# Fitting a minibinder to a thioredoxin family protein

How can a small helical protein grip a surface where oily and charged groups lie side by side? The target, a thioredoxin family protein from the Microgenomates group, poses this problem. Burying hydrophobic side chains is favorable, but a charge stripped of water needs a partner in return.

Target sequence: MTKLTIVHIKDCTCCESVIKISKELEKEMDIELKLQNWDESKDLIEKNKIVSSPAIFINDEFVHAGELSKEELKDLIKKHE

Starting binder, 93 residues: SAASSIRRKLRLIRKIIRRLRRIISSRDSDATISSLRHTRHIAKFAASRILESSSSASEDDAEWLSAVLSSAAKALSNNGISFREVIDDDDDD

Predicted complex (target, then binder):
């Protein structure tokens, strides 16, 4: 089971898009989805020097920041599983 | 030095934060402004975290601020605003 963590900012349209896609993929793939807001993730944001939202982690590794398509997220999960 | 690089970049980031506030305030509610609002939020966050840890400057902090500046320049450009004009504007302040 692959862990997918989405770090997001309140009222972020790009974040909402990725969260929706992530919930769809949770139904299709063997993944554990975890949603965290920016304020709960200050140390992770600083450690990884993140400059856009949403920030995407797979198995606790920072892999991508910003909006992406369902297929792009699926490919990232497969690459890092 | 990392300290002098960080100070210079923090000055630039403050100019950007101020300009973004004015841009966001001067426009109607617009979905395209969301990216500028979040850019300002992230710039304020990074600057605040580095100022809170001011006991030592690091190359990683300088790199983070450079990435913030690049992201802000892209967001401004996507909205038709020259990054150069923003950072030069403070000469009048």
């Amino acid at each position: 089971m692959t862990k997918l963590t989405i770090v997001h900012i309140k009222d972020c349209t790009c974040c909402e898009s990725v969260i929706k896609i992530s919930k769809e993929l949770e139904k299709e793939m063997d993944i554990e989805l975890k949603l965290q807001n920016w304020d709960e993730s200050k140390d992770l944001i600083e450690k990884n020097k993140i400059v856009s939202s949403p920030a995407i982690f797979i198995n606790d590794e920072f892999v991508h920041a910003g909006e992406l398509s369902k297929e792009e997220l699926k490919d990232l999960i497969k690459k890092h599983e | 030095s990392a300290a002098s690089s960080i100070r210079r970049k923090l000055r630039l980031i403050r100019k950007i934060i101020r300009r973004l506030r004015r841009i966001i305030s001067s426009r109607d509610s617009d979905a395209t402004i969301s990216s500028l609002r979040h850019t300002r939020h992230i710039a304020k966050f990074a600057a605040s975290r580095i100022l809170e840890s001011s006991s030592s400057a690091s190359e990683d902090d300088a790199e983070w601020l450079s990435a913030v500046l690049s992201s802000a320049a892209k967001a401004l450009s996507n909205n038709g605003i020259s990054f150069r004009e923003v950072i030069d504007d403070d000469d009048d302040d």

Every structure and binding effect described here is calculated, not measured.

## Mutant 1: binder position 42

Problem: Ile42, in the binder's second helix, nestles among target Ile9, Trp38, Val51 and Ser52. Is leucine in its place predicted to be good or bad for binding?

Solution: Bad. The binder no longer docks convincingly. Leucine is just as large but branches farther from the backbone, so shape probably matters here.

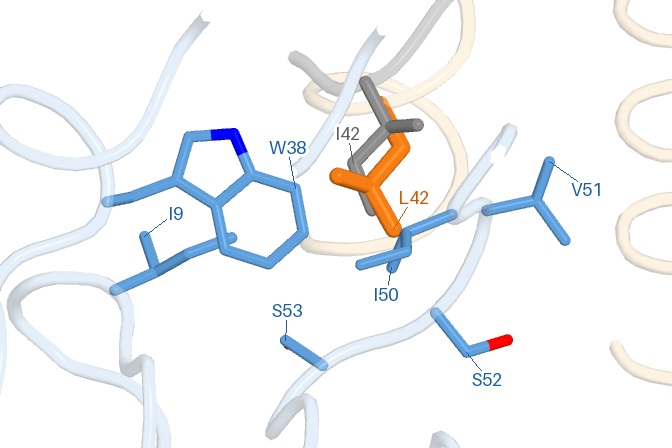
Leucine in place of binder Ile42 near target Ile9, Trp38 and Val51, with old side chains gray, new ones orange and target residues blue. These views use one predicted model apiece and draw its polar contacts as dashes; the description keeps to bonds found in a majority of the models.

## Mutant 2: binder position 64

Problem: Trp64, in the third helix, lies against target Ile45, Glu46 and Lys49 and hydrogen-bonds to the Ile50 backbone. How does predicted binding shift, if at all, with glutamate in its place?

Solution: It shifts downward, and the docking becomes uncertain. Glutamate likely fails because it offers neither the broad ring nor its hydrogen-bond donor.

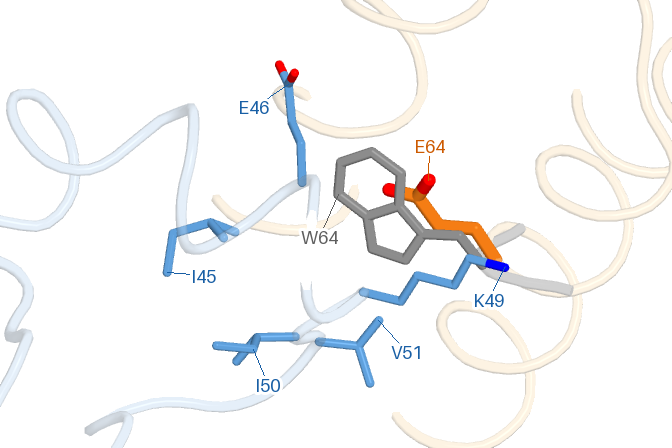
Glutamate in place of binder Trp64, beside target Ile45, Glu46, Lys49 and Ile50.

## Mutant 3: binder positions 44, 49, 60 and 68

Problem: This mutant has arginine in place of Lys44, phenylalanine in place of Arg49, glutamate in place of Asp60 and alanine in place of Val68. Lys44 has no lasting contact, Arg49 forms salt bridges with target Asp43 and Glu46, Asp60 grazes target Lys49, and Val68 touches target Val51. Do the mutations reduce predicted affinity?

Solution: Yes, it seems to decrease, and no reliable complex emerges. Losing Arg49's charge is a plausible cause, but the four effects cannot be separated.

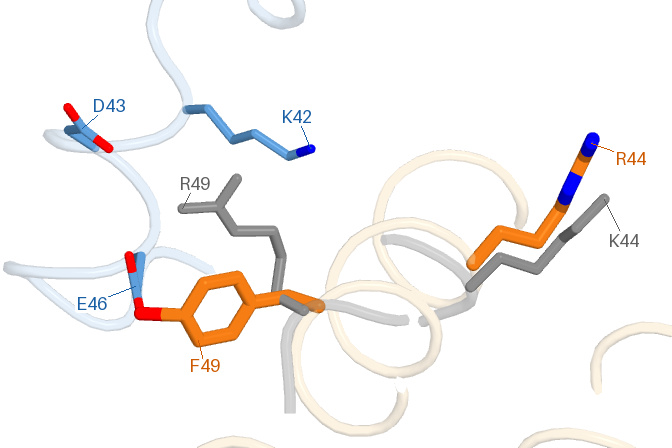
Phenylalanine in place of binder Arg49 and arginine in place of Lys44, with target Lys42, Asp43 and Glu46.

## Mutant 4: binder position 53

Problem: Ser53, in the second helix, makes no consistent contact. Does lysine in its place strengthen predicted binding?

Solution: Yes. Lysine reaches target Glu46 and forms a salt bridge, the likely source of the gain. Elsewhere, binder His41 gains a hydrogen bond to target Asp39, while binder Asp61 loses its bridge to target Lys49 and sits near the like-charged Glu46. This becomes the best design so far, and Lys53 is carried forward.

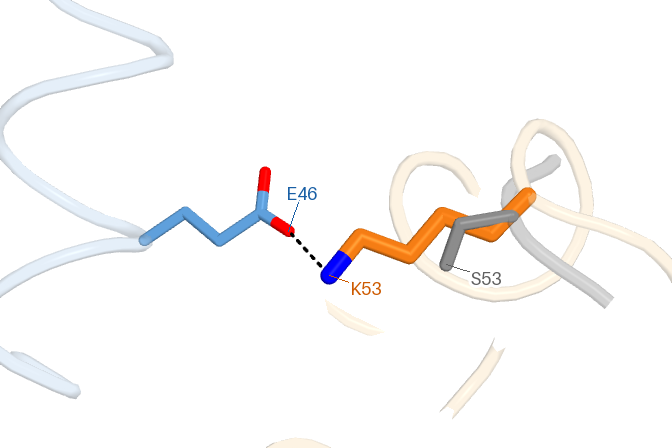
Lysine in place of binder Ser53, with target Glu46.

## Mutant 5: binder position 53

Problem: Binder Lys53 pairs with target Glu46. Is tyrosine in its place predicted to help, hurt or be neutral?

Solution: It hurts. Tyrosine leans against Glu46 but forms no salt bridge, suggesting that charge counts for more than bulk here. Lysine stays.

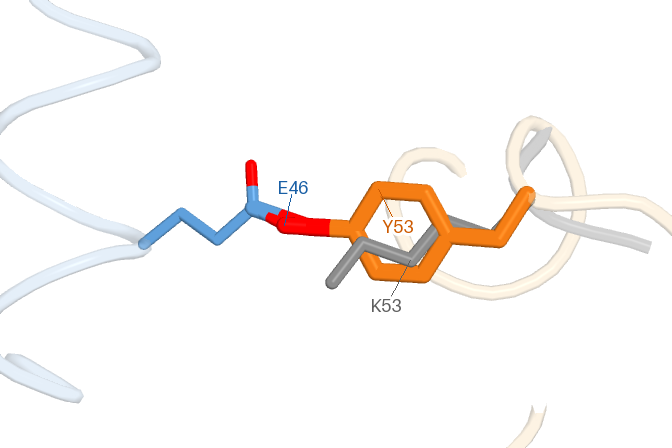
Tyrosine in place of binder Lys53, with target Glu46.

## Mutant 6: binder positions 42, 49, 64 and 68

Problem: Here the binder has phenylalanine in place of Ile42, asparagine in place of Arg49, lysine in place of Trp64 and tryptophan in place of Val68. The old residues supply hydrophobic contacts around target Ile9, Ile45 and Val51, and bridges to Asp43 and Glu46. Is the forecast for binding good or bad?

Solution: Very bad, with no trustworthy placement on the target. Packing and charge pairing probably suffer together, so no single mutation can be blamed.

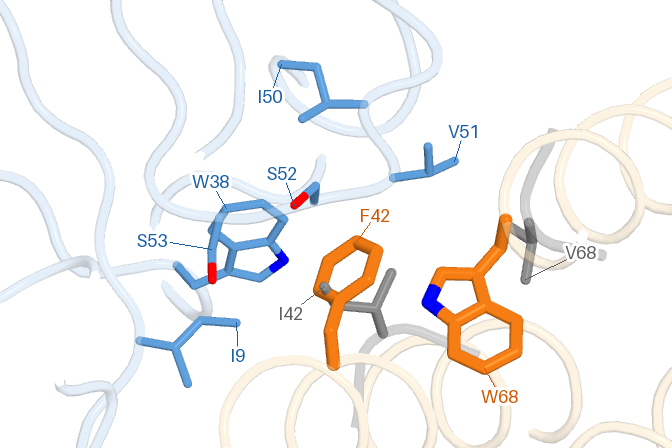
Phenylalanine in place of binder Ile42 and tryptophan in place of Val68, with target Ile9, Trp38 and Val51.

## Mutant 7: binder position 41

Problem: His41, in the second helix, touches target Ile9 and hydrogen-bonds to Asp39. Which way, if any, does tyrosine in its place move computed binding?

Solution: Upward. Tyrosine preserves both interactions and also meets target Trp38. Its larger ring probably covers more hydrophobic surface while still offering a polar tip. Tyr41 joins the best design so far.

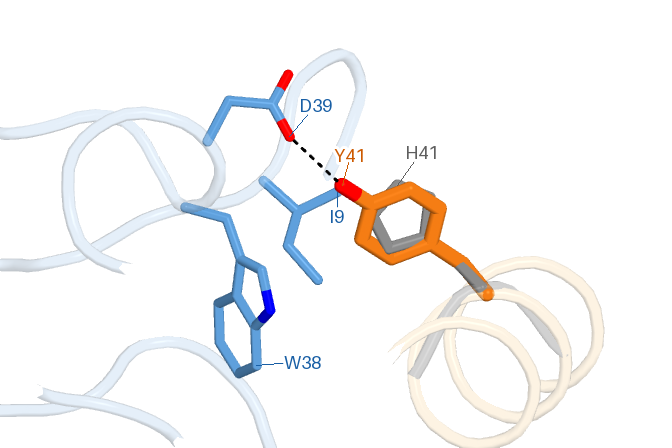
Tyrosine in place of binder His41, with target Ile9, Trp38 and Asp39.

## Mutant 8: binder position 49

Problem: Arg49, in the second helix, bridges to target Asp43 and Glu46. Does glutamine in its place reduce predicted affinity?

Solution: Yes, it seems to decrease. Shorter and neutral, glutamine only brushes target Lys42 and Glu46, and both bridges vanish. This acidic patch apparently wants a long, positive partner.

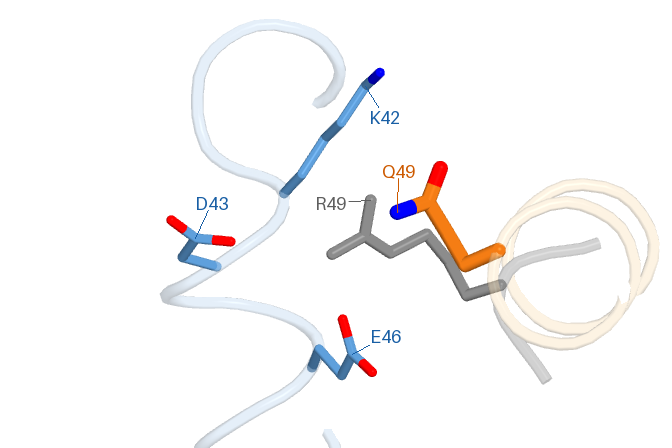
Glutamine in place of binder Arg49, with target Lys42, Asp43 and Glu46.

## Mutant 9: binder position 68

Problem: Val68, in the third helix, rests against target Val51. Does phenylalanine in its place strengthen modelled binding?

Solution: No, it gets weaker. The ring still touches Val51 and finds no new partner. The contacts do not explain the loss, though crowding is possible.

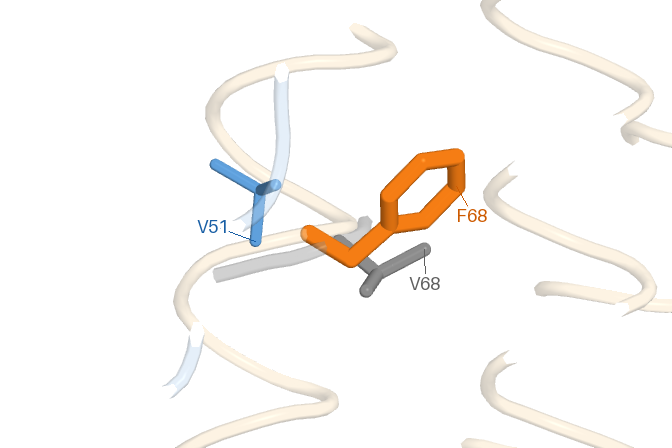
Phenylalanine in place of binder Val68, with target Val51.

## Mutant 10: binder position 38

Problem: His38, in the second helix, contacts target Ile9 and Cys12 and hydrogen-bonds to the backbone at Lys10 and Asp11. Should threonine in its place be expected to help, hurt or be neutral?

Solution: It helps greatly. Threonine only skims target Ile9, Cys12 and Ser53, but binder Ser34 now hydrogen-bonds to the side chain and backbone of target Thr13. The smaller residue may let the helix settle better against the target. Thr38 is carried forward.

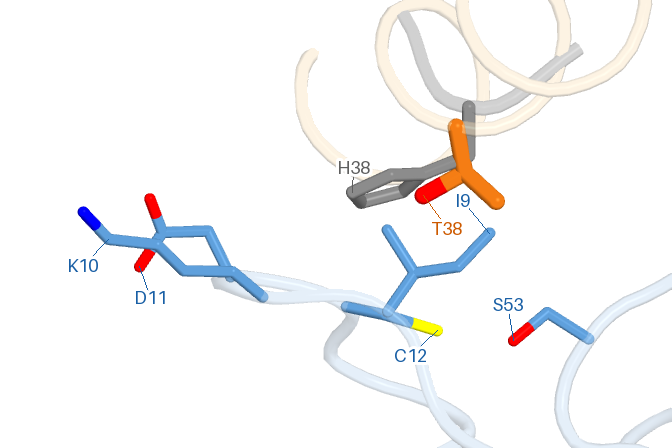
Threonine in place of binder His38, with target Ile9, Lys10, Asp11, Cys12 and Ser53.

## Mutant 11: binder position 45

Problem: Phe45, in the second helix, sits against target Trp38, Lys42 and Ile45. Is leucine in its place predicted to be good or bad for binding?

Solution: Very bad. Leucine still reaches Lys42 and Ile45 but loses Trp38, which suggests that contact between the aromatic rings is a major anchor.

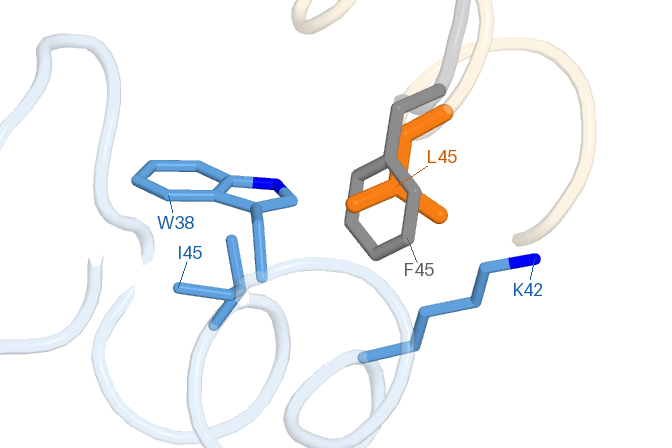
Leucine in place of binder Phe45, with target Trp38, Lys42 and Ile45.

## Mutant 12: binder position 77

Problem: Ser77, in the third helix, has no regular partner on the target. Does predicted binding shift with arginine in its place?

Solution: Not appreciably. Arginine finds no partner either, so its charge presumably goes unused. Serine stays.

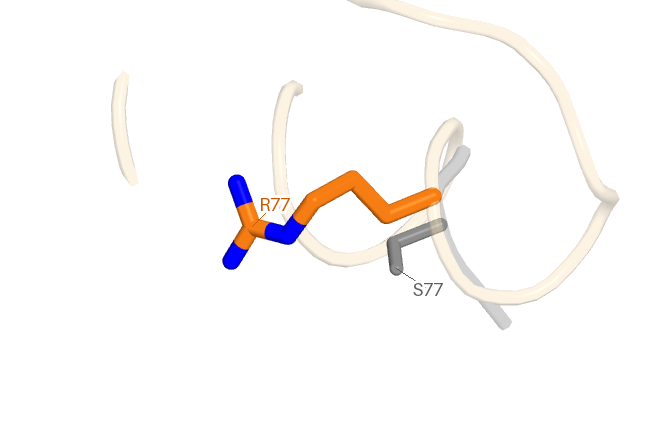
Arginine in place of binder Ser77, with no target residue near enough to draw.

## Mutant 13: binder positions 37, 45, 68 and 71

Problem: This mutant has proline in place of Arg37, tyrosine in place of Phe45, lysine in place of Val68 and asparagine in place of Ser71. Arg37 grazes target Asp11, Phe45 meets target Trp38, Lys42 and Ile45, and the other two touch target Val51, with Ser71 hydrogen-bonding to its backbone. Do the mutations reduce computed affinity?

Solution: Yes, it seems to fall sharply, and the binder's position becomes doubtful. Proline can disrupt a helix, and lysine puts a charge beside an oily residue, but neither explanation is tested alone.

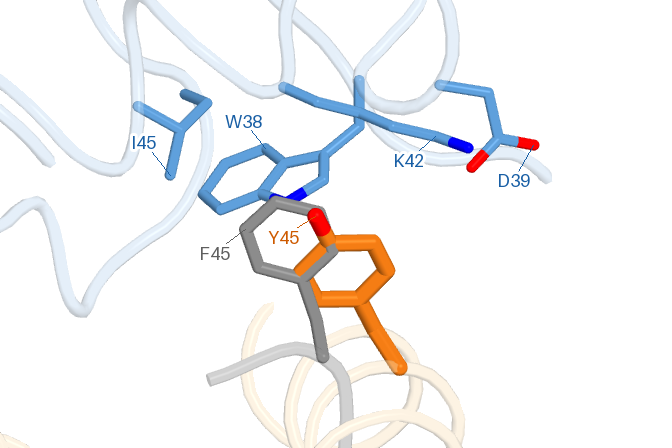
Tyrosine in place of binder Phe45, overlaid on the earlier design's pose, with target Trp38, Asp39, Lys42 and Ile45.

## Mutant 14: binder positions 23, 56, 67 and 71

Problem: Here the binder has valine in place of Ile23, asparagine in place of Ser56, leucine in place of Ala67 and glutamate in place of Ser71. The first two make no lasting contact. In the third helix, Ala67 grazes target Val51, while Ser71 touches it and hydrogen-bonds to its backbone. Do the mutations strengthen predicted binding?

Solution: Yes. Leu67 fits against target Lys49 and Val51. Glu71 still touches Val51 but hydrogen-bonds to target Ser52 instead, while Val23 and Asn56 stay out of contact. Fuller coverage of this target loop may explain the gain, though no mutation earns individual credit. All four enter the best design so far.

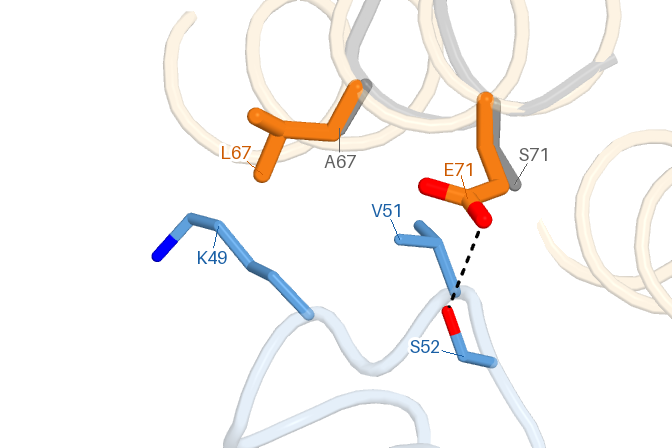
Glutamate in place of binder Ser71 and leucine in place of Ala67, with target Lys49, Val51 and Ser52.

## Mutant 15: binder position 42

Problem: Binder Ile42 contacts target Ile9, Trp38, Val51 and Ser52. Is glycine in its place predicted to help, hurt or be neutral?

Solution: It hurts badly. Only a faint contact with Val51 remains, and hydrogen bonds from binder Ser34 to target Asp11 and binder Tyr41 to target Asp39 disappear. Glycine probably leaves a cavity and loosens the helix.

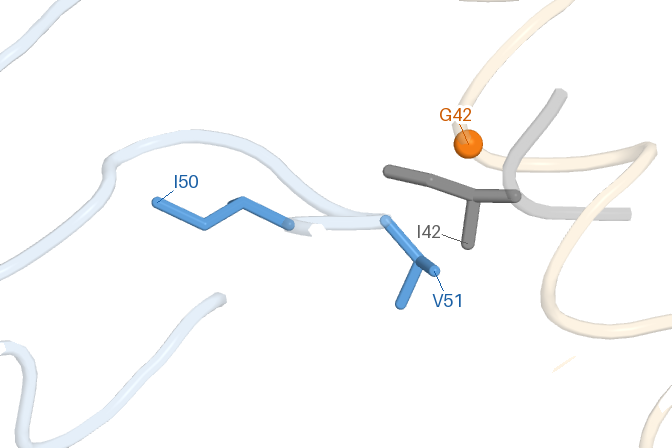
Glycine in place of binder Ile42, with the old binder overlaid on the new pose, beside target Ile50 and Val51.

## Mutant 16: binder position 85

Problem: Glu85, in the fourth helix, makes no persistent contact. Is alanine in its place expected to be good or bad for binding?

Solution: Neither. Alanine also stays clear of the target, which likely explains the similar result. Glutamate is retained.

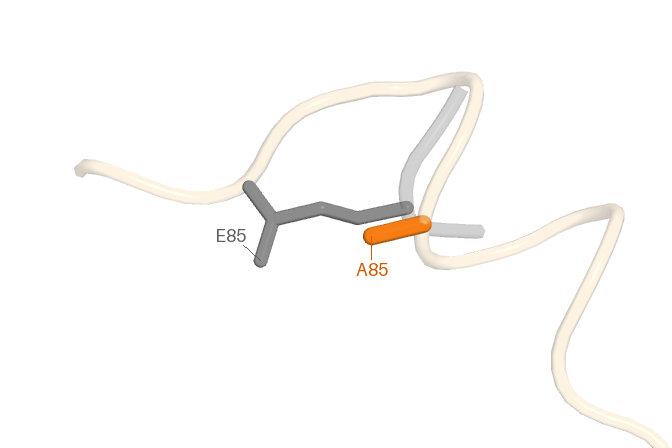
Alanine in place of binder Glu85, with no target residue nearby.

## Mutant 17: binder position 77

Problem: Binder Ser77 still lacks a partner. With the mutations of mutant 14 present, does arginine in its place shift predicted binding?

Solution: It hardly shifts. Arginine again makes no lasting contact and is not kept.

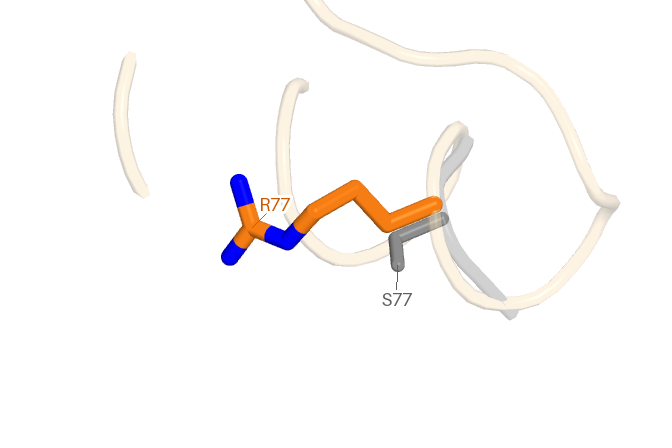
Arginine in place of binder Ser77, with no target residue within drawing range.

## Mutant 18: binder position 61

Problem: Asp61, in the third helix, lies near the like-charged target Glu46. Does histidine in its place reduce predicted affinity?

Solution: No, it seems steady. Histidine touches and hydrogen-bonds to Glu46, and binder Lys53 also presses against that residue. The contacts do not explain why this friendlier pairing brings no clear gain. Aspartate stays.

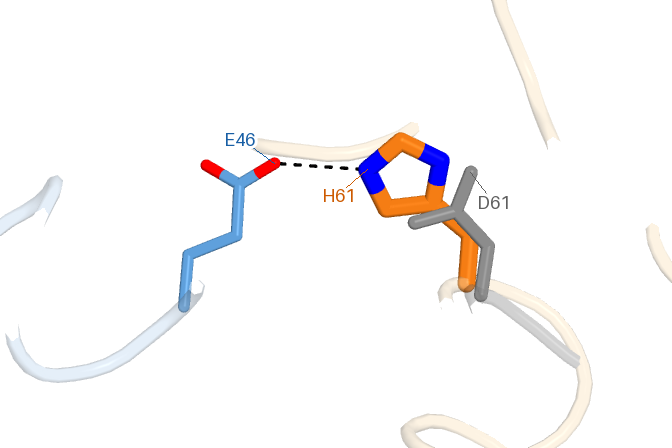
Histidine in place of binder Asp61, with target Glu46.

## What does this target want from a binder?

The best design overall is mutant 14, which carries Val23, Thr38, Tyr41, Lys53, Asn56, Leu67 and Glu71. It is predicted to bind far better than the starting binder, with a confidently modelled interface.

Final sequence: SAASSIRRKLRLIRKIIRRLRRVISSRDSDATISSLRTTRYIAKFAASRILEKSSNASEDDAEWLSLVLSEAAKALSNNGISFREVIDDDDDD

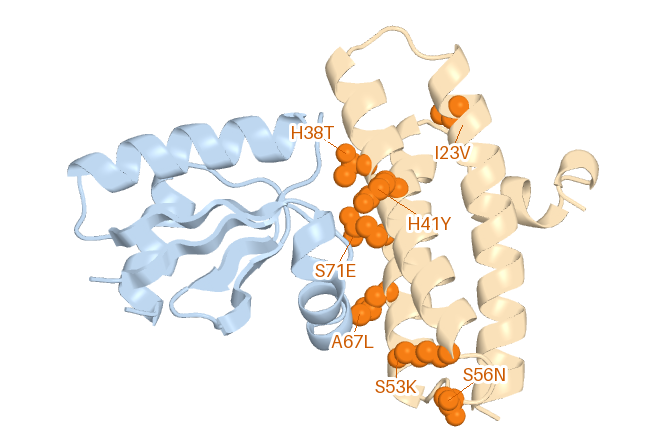
The final complex, with the target pale blue, the binder pale orange and side chains that differ from the start as orange spheres.

The predictions favor a closely fitted hydrophobic center. Binder Ile42 supplies a branched side chain among target Ile9, Trp38 and Val51, Phe45 lays a ring against Trp38, and Trp64 covers target Ile45 while hydrogen-bonding to the Ile50 backbone. Compact Val68 meets target Val51, alongside Leu67 and Glu71, whose support comes only from a combined mutant.

Around this center, the predictions favor long, positive side chains at binder positions 49 and 53 for the acidic patch of target Asp43 and Glu46. They also favor tyrosine at binder position 41, reaching target Trp38 and Asp39, and the smaller threonine over histidine at 38, with binder Ser34 hydrogen-bonding to target Thr13.

They argue against reshaping or removing binder Ile42, giving up the rings at 45 or 64, enlarging Val68, or neutralizing positions 49 and 53. The mutations tried away from the interface, at binder positions 77 and 85, offer no clear predicted benefit.